Target: dihydroorotate dehydrogenase

Target sequence: MSAGLARDVFGVRFQNPVLLAAGTAGYGREVAEVIDLESLGGIVTKAVSVEPRAGNAAPRVSETWGGMLNSVGLANPGLDAVRREHLPWLRAHVTRARVLVNVVGKTRDDFVAVVQALDGEAGIAAFELNVSCPNVEKGGAEFGADDAVLRELVARSRAATDRPLVVKLSPTLADPARTATVAAEAGADAFTCVNTLPALVLNGSGAPRLGAGAGGLSGPPLLPVGVRMTAVVARATGKPVIGAGGIRSGADARQYLQAGALLVAIGTAALADPRAPERIVRELAA

Starting binder sequence: FNFDETQRMHFQMAIQSSPTEEELEIELKNLFDYRGTGKKLAEEQLKYLKKEWRKYMRKANGE

Structure prediction before any mutation:
């Protein structure tokens, strides 16, 4: 373990700044034989919703320039299954790395319900709120797109737990400094910059490549997008930032850290190479 | 197999997001025949990716 990489972020000790991003490693045990989870600073779980979600129909993955488009649709086994099956495993097997739980919902009540239900569970270092989810109470607009909606969601989540709240921001925000400030004032402790970028790929006949139509762009193209958002949000709020998007190397991770991030989250690079997160830790230590 | 980095990324996402072998096969064929080039996933490549999917699902189910 490199002593120079350890840090305290929002009151939590991380042995190094490298996390696995939400949606990358399932709930941990799915990849534990191929990724050394305990060598990392932490992992962010796959989405957790109150009820199980089947997600979107195939095709759910499309290739695009240097990256990937996906429309998984926040498929997950639901709060009860995660609580019963995955959290106990994480407590027993992931003790050096920290566990952050990614929270999704169709309504503000859904976010609060997940946070309330899990607040008593040991082994959760923080909740990551996915405010890019469609809000069914506002015609499907993202929770993070409306300041009043975002403020209430964060404030009610804050009231439900003393644990750190991380808000995962969309790269599409018109005024990310304002949006992050609203969330910070409502009780957010930190931000993840950024979620996937809404995108569409059509086939030769003009139909969408994905079964659901549009999806989220991830991969190397997001690196400059995420770095820019990190700099803006860190400056505007003074809050910790987890840099996410396009990280493939220690040099990429360093760009986020230089822009003001305290942690980085590895996504598509880990899908391409399960040893990439460990390699990035080593590259940062050099 | 000599999948490039981009292929590995896409195939791994297909593995992690497919609830059944049937849906996985749809994803993999779609990824290989992106522009109707006539390229086909070799039988041994498909068998390998299905094996990786089964490993993933066993772990997801607590094995």
């Amino acid at each position: 373990m490199s002593a120079g990489l350890a840090r305290d972020v929002f009151g939590v000790r991380f042995q190094n700044p490298v996390l696995l991003a939400a949606g990358t490693a399932g709930y941990g045990r799915e990849v534990a034989e191929v990724i050394d989870l305990e060598s990392l600073g932490g992992i962010v779980t796959k989405a957790v919703s109150v009820e199980p979600r089947a997600g979107n129909a195939a095709p759910r993955v499309s290739e695009t320039w240097g990256g990937m488009l996906n429309s998984v649709g926040l498929a997950n086994p639901g709060l009860d299954a995660v609580r019963r099956e995955h959290l106990p495993w994480l407590r027993a097997h992931v003790t050096r790395a920290r566990v952050l739980v990614n929270v999704v919902g169709k309504t503000r009540d859904d976010f609060v319900a997940v946070v309330q239900a899990l607040d008593g569970e040991a082994g959760i270092a923080a909740f990551e709120l996915n405010v890019s989810c469609p809000n069914v109470e506002k015609g499907g607009a993202e929770f993070g797109a409306d300041d009043a909606v975002l403020r209430e969601l964060v404030a009610r989540s804050r009231a439900a737990t003393d644990r750190p709240l991380v808000v995962k921001l969309s790269p599409t925000l018109a005024d990310p400094a304002r949006t992050a400030t609203v969330a910070a004032e409502a009780g957010a402790d930190a931000f993840t910059c950024v979620n996937t970028l809404p995108a569409l790929v059509l086939n030769g006949s003009g139909a969408p490549r994905l079964g659901a139509g549009a999806g989220g762009l991830s991969g190397p193209p997001l690196l400059p997008v995420g770095v820019r958002m990190t700099a803006v949000v860190a400056r505007a709020t003074g809050k910790p930032v987890i840099g996410a998007g396009g990280i493939r190397s220690g040099a990429d991770a360093r760009q986020y850290l230089q822009a003001g991030a305290l942690l980085v989250a590895i996504g598509t690079a880990a899908l391409a190479d399960p040893r990439a997160p460990e390699r990035i830790v080593r590259e940062l230590a050099a | 197999f000599n999948f490039d980095e981009t292929q590995r990324m896409h195939f791994q996402m297909a593995i992690q997001s497919s609830p059944t072998e049937e849906e996985l096969e749809i994803e993999l064929k779609n990824l290989f025949d992106y522009r109707g080039t006539g390229k086909k996933l070799a039988e041994e490549q498909l068998k390998y990716l299905k094996k990786e999917w089964r490993k993933y699902m066993r772990k997801a189910n607590g094995e």

All structures and binding effects here are predicted, not measured, and may be mistaken.

## Mutant 1

Q: Should we worry about binding if the binder takes P19E and N61W?

A: Yes, binding is predicted to worsen, so the starting design remains the template. P19 and N61 only graze the target's R60 and R29, and neither replacement finds a steady partner. Such marginal contacts leave the decline unexplained.

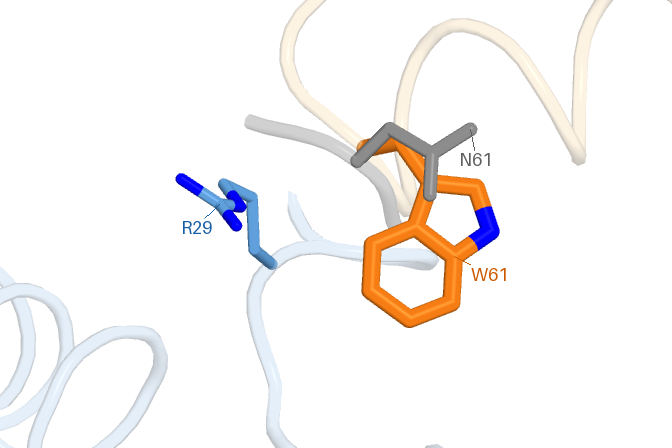
N61W near target R29, with the old side chain gray, the new one orange and target residues blue. Throughout, dashed lines are the polar contacts of just the one model drawn; the discussion ignores those that don't recur across predictions.

## Mutant 2

Q: Does the T37I, K59V mutant gain or lose affinity?

A: It gains predicted affinity and becomes the template. In helix 3, V59 still rests against target E30 and E33, without lysine's salt bridge to E33 or backbone hydrogen bond to R29, so those bonds seem dispensable. Binder loop position 37 makes no steady contact either way. Neither change can be credited alone.

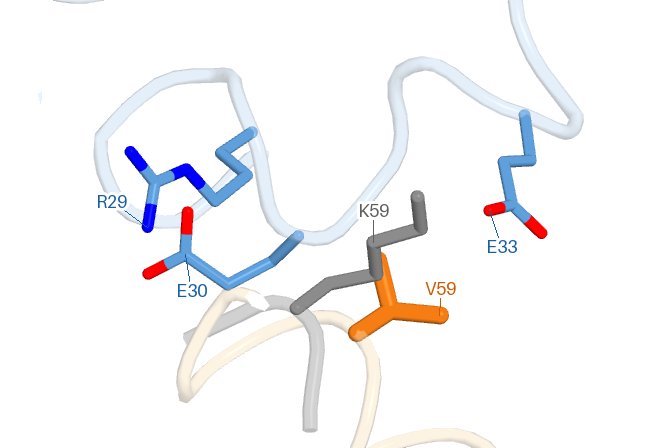
K59V beside target R29, E30 and E33.

## Mutant 3

Q: Are M9V and Y56H predicted to strengthen or weaken binding?

A: They are predicted to weaken it greatly, and the template stays. In helix 1, M9 lies against target G67, M68, T268 and A272; valine trades G67 for L271. H56 touches target E30 as tyrosine does. A short, branched residue may fill methionine's site poorly, though this pair cannot establish that.

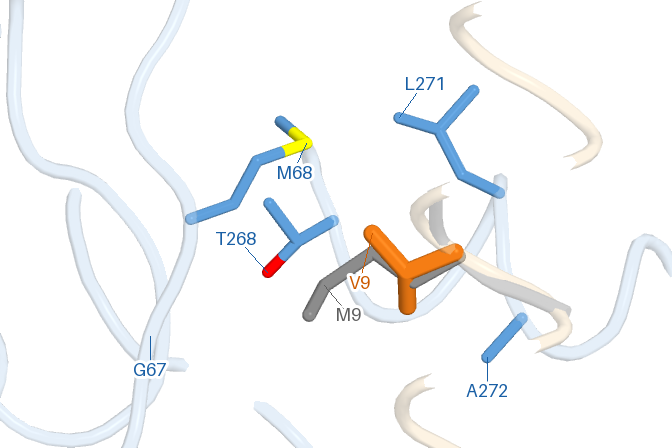
M9V among target G67, M68, T268, L271 and A272.

## Mutant 4

Q: Do M13Y, N30Y and Y34N weaken the interaction?

A: Yes, the modelled interaction weakens sharply, and all are dropped. Y13 keeps methionine's partners and adds target V72. In helix 2, Y30 loses asparagine's hydrogen bonds to target V61 and R209, while N34 no longer reaches target E63. Those losses, or crowding by Y13, could be responsible.

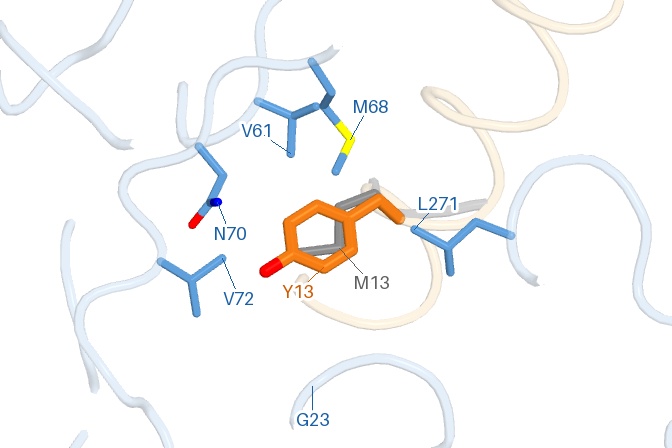
M13Y among target V61, M68, N70, V72 and L271.

## Mutant 5

Q: Is complex formation favoured or disfavoured by E27N, D33E and Q45M?

A: Favoured, in the prediction, making this the template. In helix 2, N27 keeps a hydrogen bond to the target's R60 backbone but sheds glutamate's other contacts, including the R60 salt bridge. Binder E33 only brushes target R209, aspartate's salt-bridge partner, and position 45 has no steady contact. The contacts do not explain the gain.

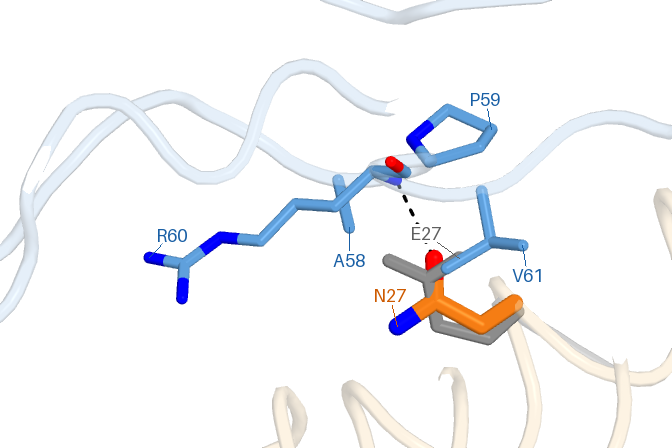
E27N beside target A58, P59, R60 and V61.

## Mutant 6

Q: Should we worry about binding with V59T?

A: No, predicted binding is about the same, and the template keeps valine. Threonine, similarly shaped but polar, stays against target E30 while leaving E33, suggesting a tolerant position.

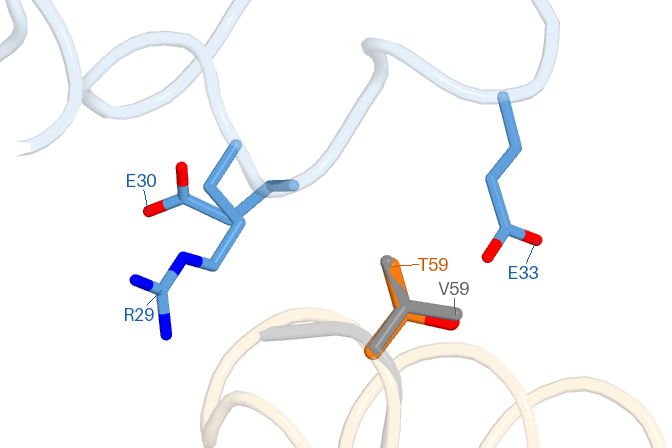
V59T beside target R29, E30 and E33.

## Mutant 7

Q: Does the E23D, V59I mutant gain or lose affinity?

A: Neither; computed affinity hardly moves, and the template stands. Position 23 swaps a faint touch on target R60 for one on A58. I59 meets target E30 and E33 just as valine does.

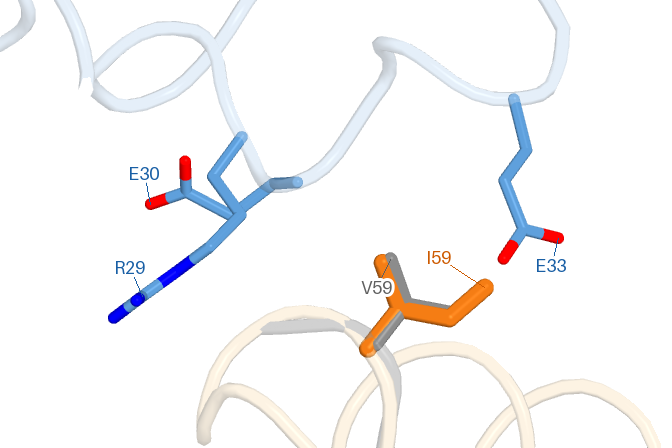
V59I beside target R29, E30 and E33.

## Mutant 8

Q: Are E5Y, Y56H and V59N predicted to strengthen or weaken binding?

A: Neither; predicted binding stays about level, and none is kept. Y5 replaces a salt bridge to target R248 with packing against R248 and A272. H56 retains target E30, while N59 only skims the surface. Since Y56H is tolerated here, M9V is the likelier cause of mutant 3's decline.

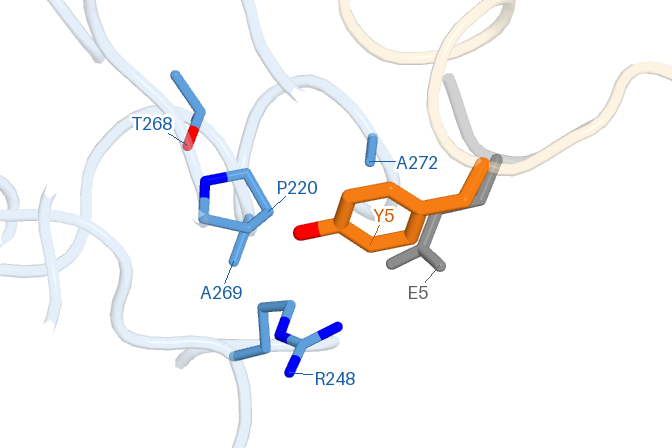
E5Y near target R248 and A272.

## Mutant 9

Q: Do M9T, E23Y and A60Y weaken the interaction?

A: Yes, it is predicted to weaken severely, so the template stays. The mutant cannot be placed reliably on the target, leaving its contacts unknown. Threonine may share valine's poor fit at position 9, but either tyrosine could contribute.

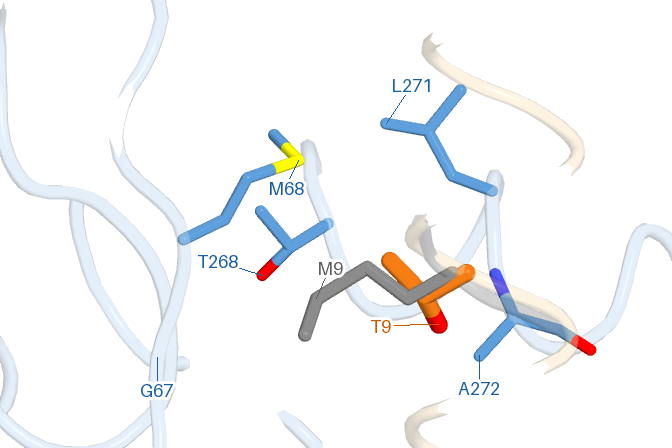
M9T laid onto the template's pose, near target G67, M68, T268 and A272.

## Mutant 10

Q: Is complex formation favoured or disfavoured by M9Y, Q16T and V59K?

A: Strongly disfavoured in the model, and all are discarded. Y9 puts a rigid ring where flexible methionine may fit better. The shorter T16 loses glutamine's hydrogen bond to the target's T24 backbone. K59 regains its salt bridge to target E33 without rescuing the mutant. The three effects cannot be separated.

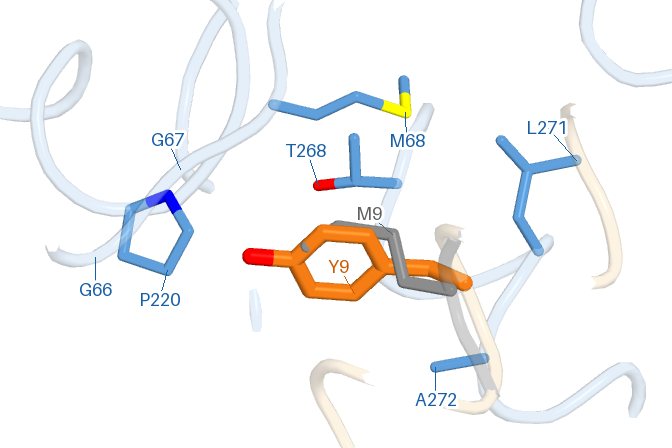
M9Y among target M68, T268, L271 and A272.

## Mutant 11

Q: Should we worry about binding with H10S?

A: No, it is expected to enhance binding, and it joins the template. Serine keeps contact with target M68 but gives up histidine's packing against E63 and hydrogen bond to the G67 backbone. Binder M9 now reaches target L271, and binder Y34 reaches target T64. The smaller residue may let helices 1 and 2 settle more comfortably.

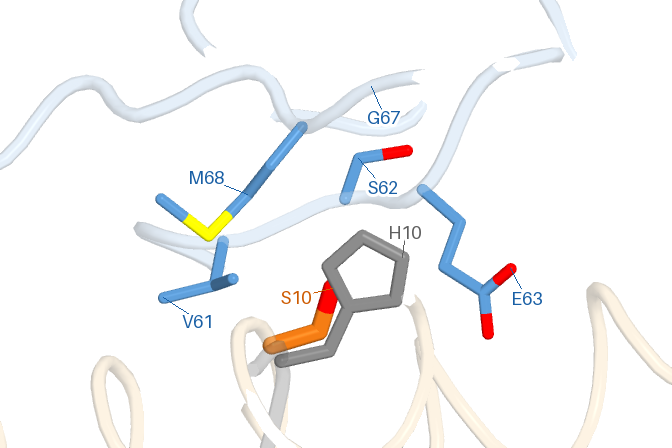
H10S beside target E63, G67 and M68.

## Mutant 12

Q: Does the E5D, T6I, V59I mutant gain or lose affinity?

A: Neither; predicted affinity is essentially unchanged, and the template stands. D5 loses the salt bridge to target R248 and touches A272. I6 adds packing against target G66 and G67, and I59 against R29. These shifts may cancel or simply matter little.

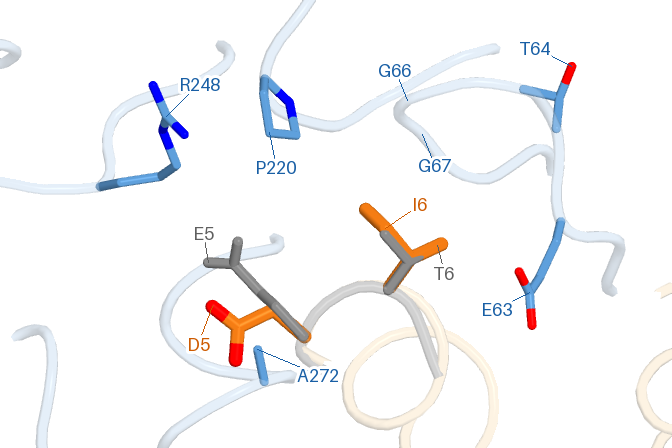
T6I and E5D near target E63, G66, G67, R248 and A272.

## Mutant 13

Q: Are P19N, E23W and Y34F predicted to strengthen or weaken binding?

A: They are predicted to weaken it, and none carries forward. N19 stays peripheral, and W23 gains packing against target A58 and R60. F34 preserves tyrosine's packing but, lacking the hydroxyl, loses the hydrogen bond to the target's W65 backbone. That is a plausible cause, though untested alone.

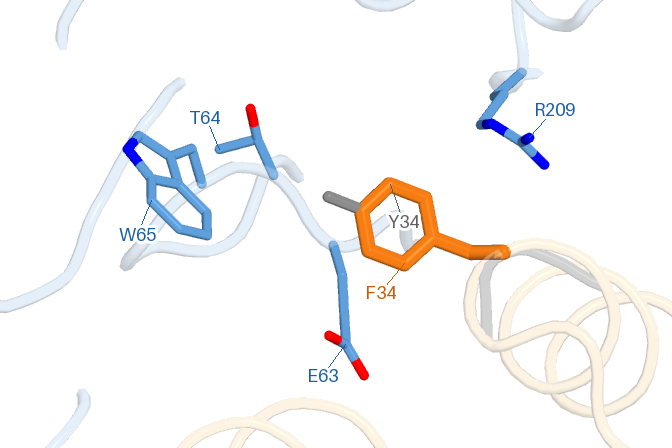
Y34F beside target E63, T64, W65 and R209.

## Mutant 14

Q: Do S17V, E33Q and R35Y weaken the interaction?

A: Yes, the computed interaction weakens, so the template stays. V17 keeps its backbone hydrogen bond to target R60 and adds packing against R60 and V72. Neutral Q33 and Y35 lose salt bridges to target R209 and E63 respectively, although Y35 hydrogen-bonds to E63. Charge pairing along helix 2 may matter.

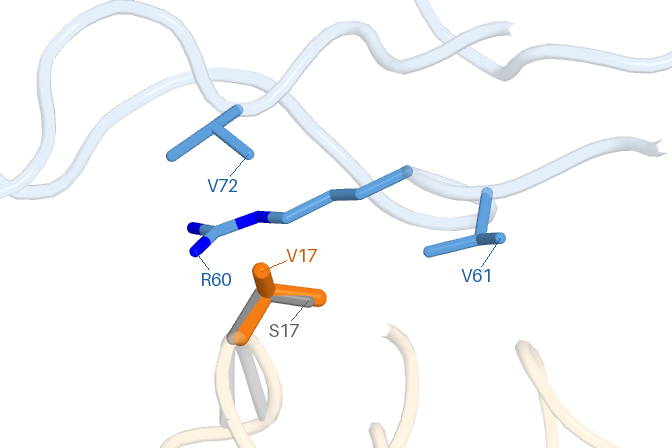
S17V beside target R60, V61 and V72.

## Mutant 15

Q: Is complex formation favoured or disfavoured by Q7E, E33K and A60V?

A: It is predicted to be disfavoured, and the changes are dropped. K33 loses the salt bridge to target R209, and E7 places an acid near target E63, so like charges may repel at both sites. V60 presses against target E30 more than alanine does, while binder V59 loses target E33.

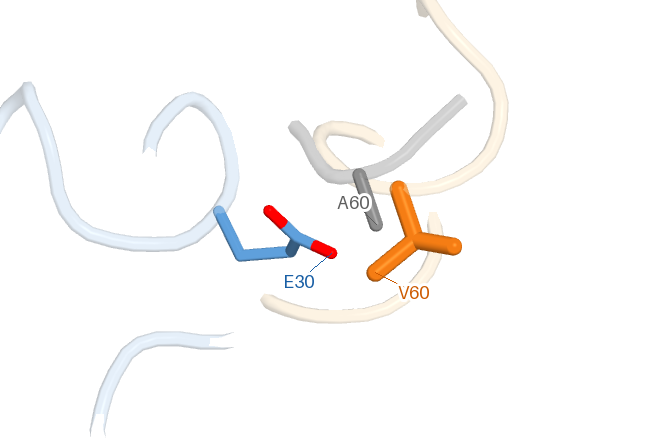
A60V beside target E30.

## Mutant 16

Q: Should we worry about binding with Q7K, S10H and A60Y?

A: Yes, binding is predicted to worsen greatly, and none is kept. K7 only grazes target E63, H10 recovers its earlier contacts, and Y60 reaches target Y27, E30, P77 and H86. Meanwhile, binder E5, T6 and M9 lose target R248, E63 and M68 respectively. Added bulk at position 10 or 60 may unseat helix 1.

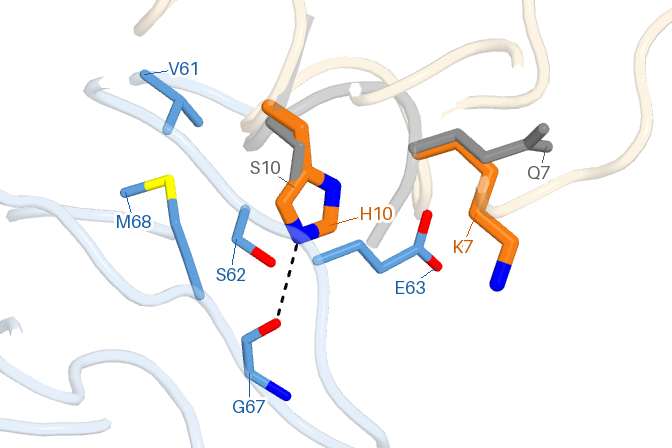
S10H and Q7K near target E63, G67 and M68.

## What the target wants

The best design is mutant 11, predicted to bind far better than the start. It carries H10S, E27N, D33E, T37I, Q45M and K59V.

Final sequence: FNFDETQRMSFQMAIQSSPTEEELEINLKNLFEYRGIGKKLAEEMLKYLKKEWRKYMRVANGE

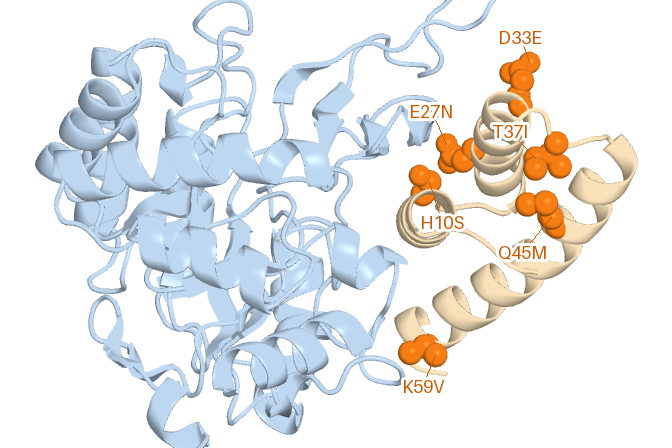
The final complex, with the target pale blue, the binder pale orange and changed side chains as orange spheres.

In helix 1, the predictions favour flexible, hydrophobic M9 and M13 against target M68 and L271, a small serine at 10, and Q16 reaching the target's T24 backbone. In helix 2, they favour N27, N30 and Y34 hydrogen-bonding to the target's backbone, with acidic E33 and basic R35 facing target R209 and E63. Apart from serine at 10, these preferences are inferred from combined changes.

Binder position 59 tolerates several uncharged residues. The predictions argue against replacing M9, adding bulk at 10 or 60, and removing the charge pairs at 33 and 35. Extra contacts alone do not reliably improve predicted binding.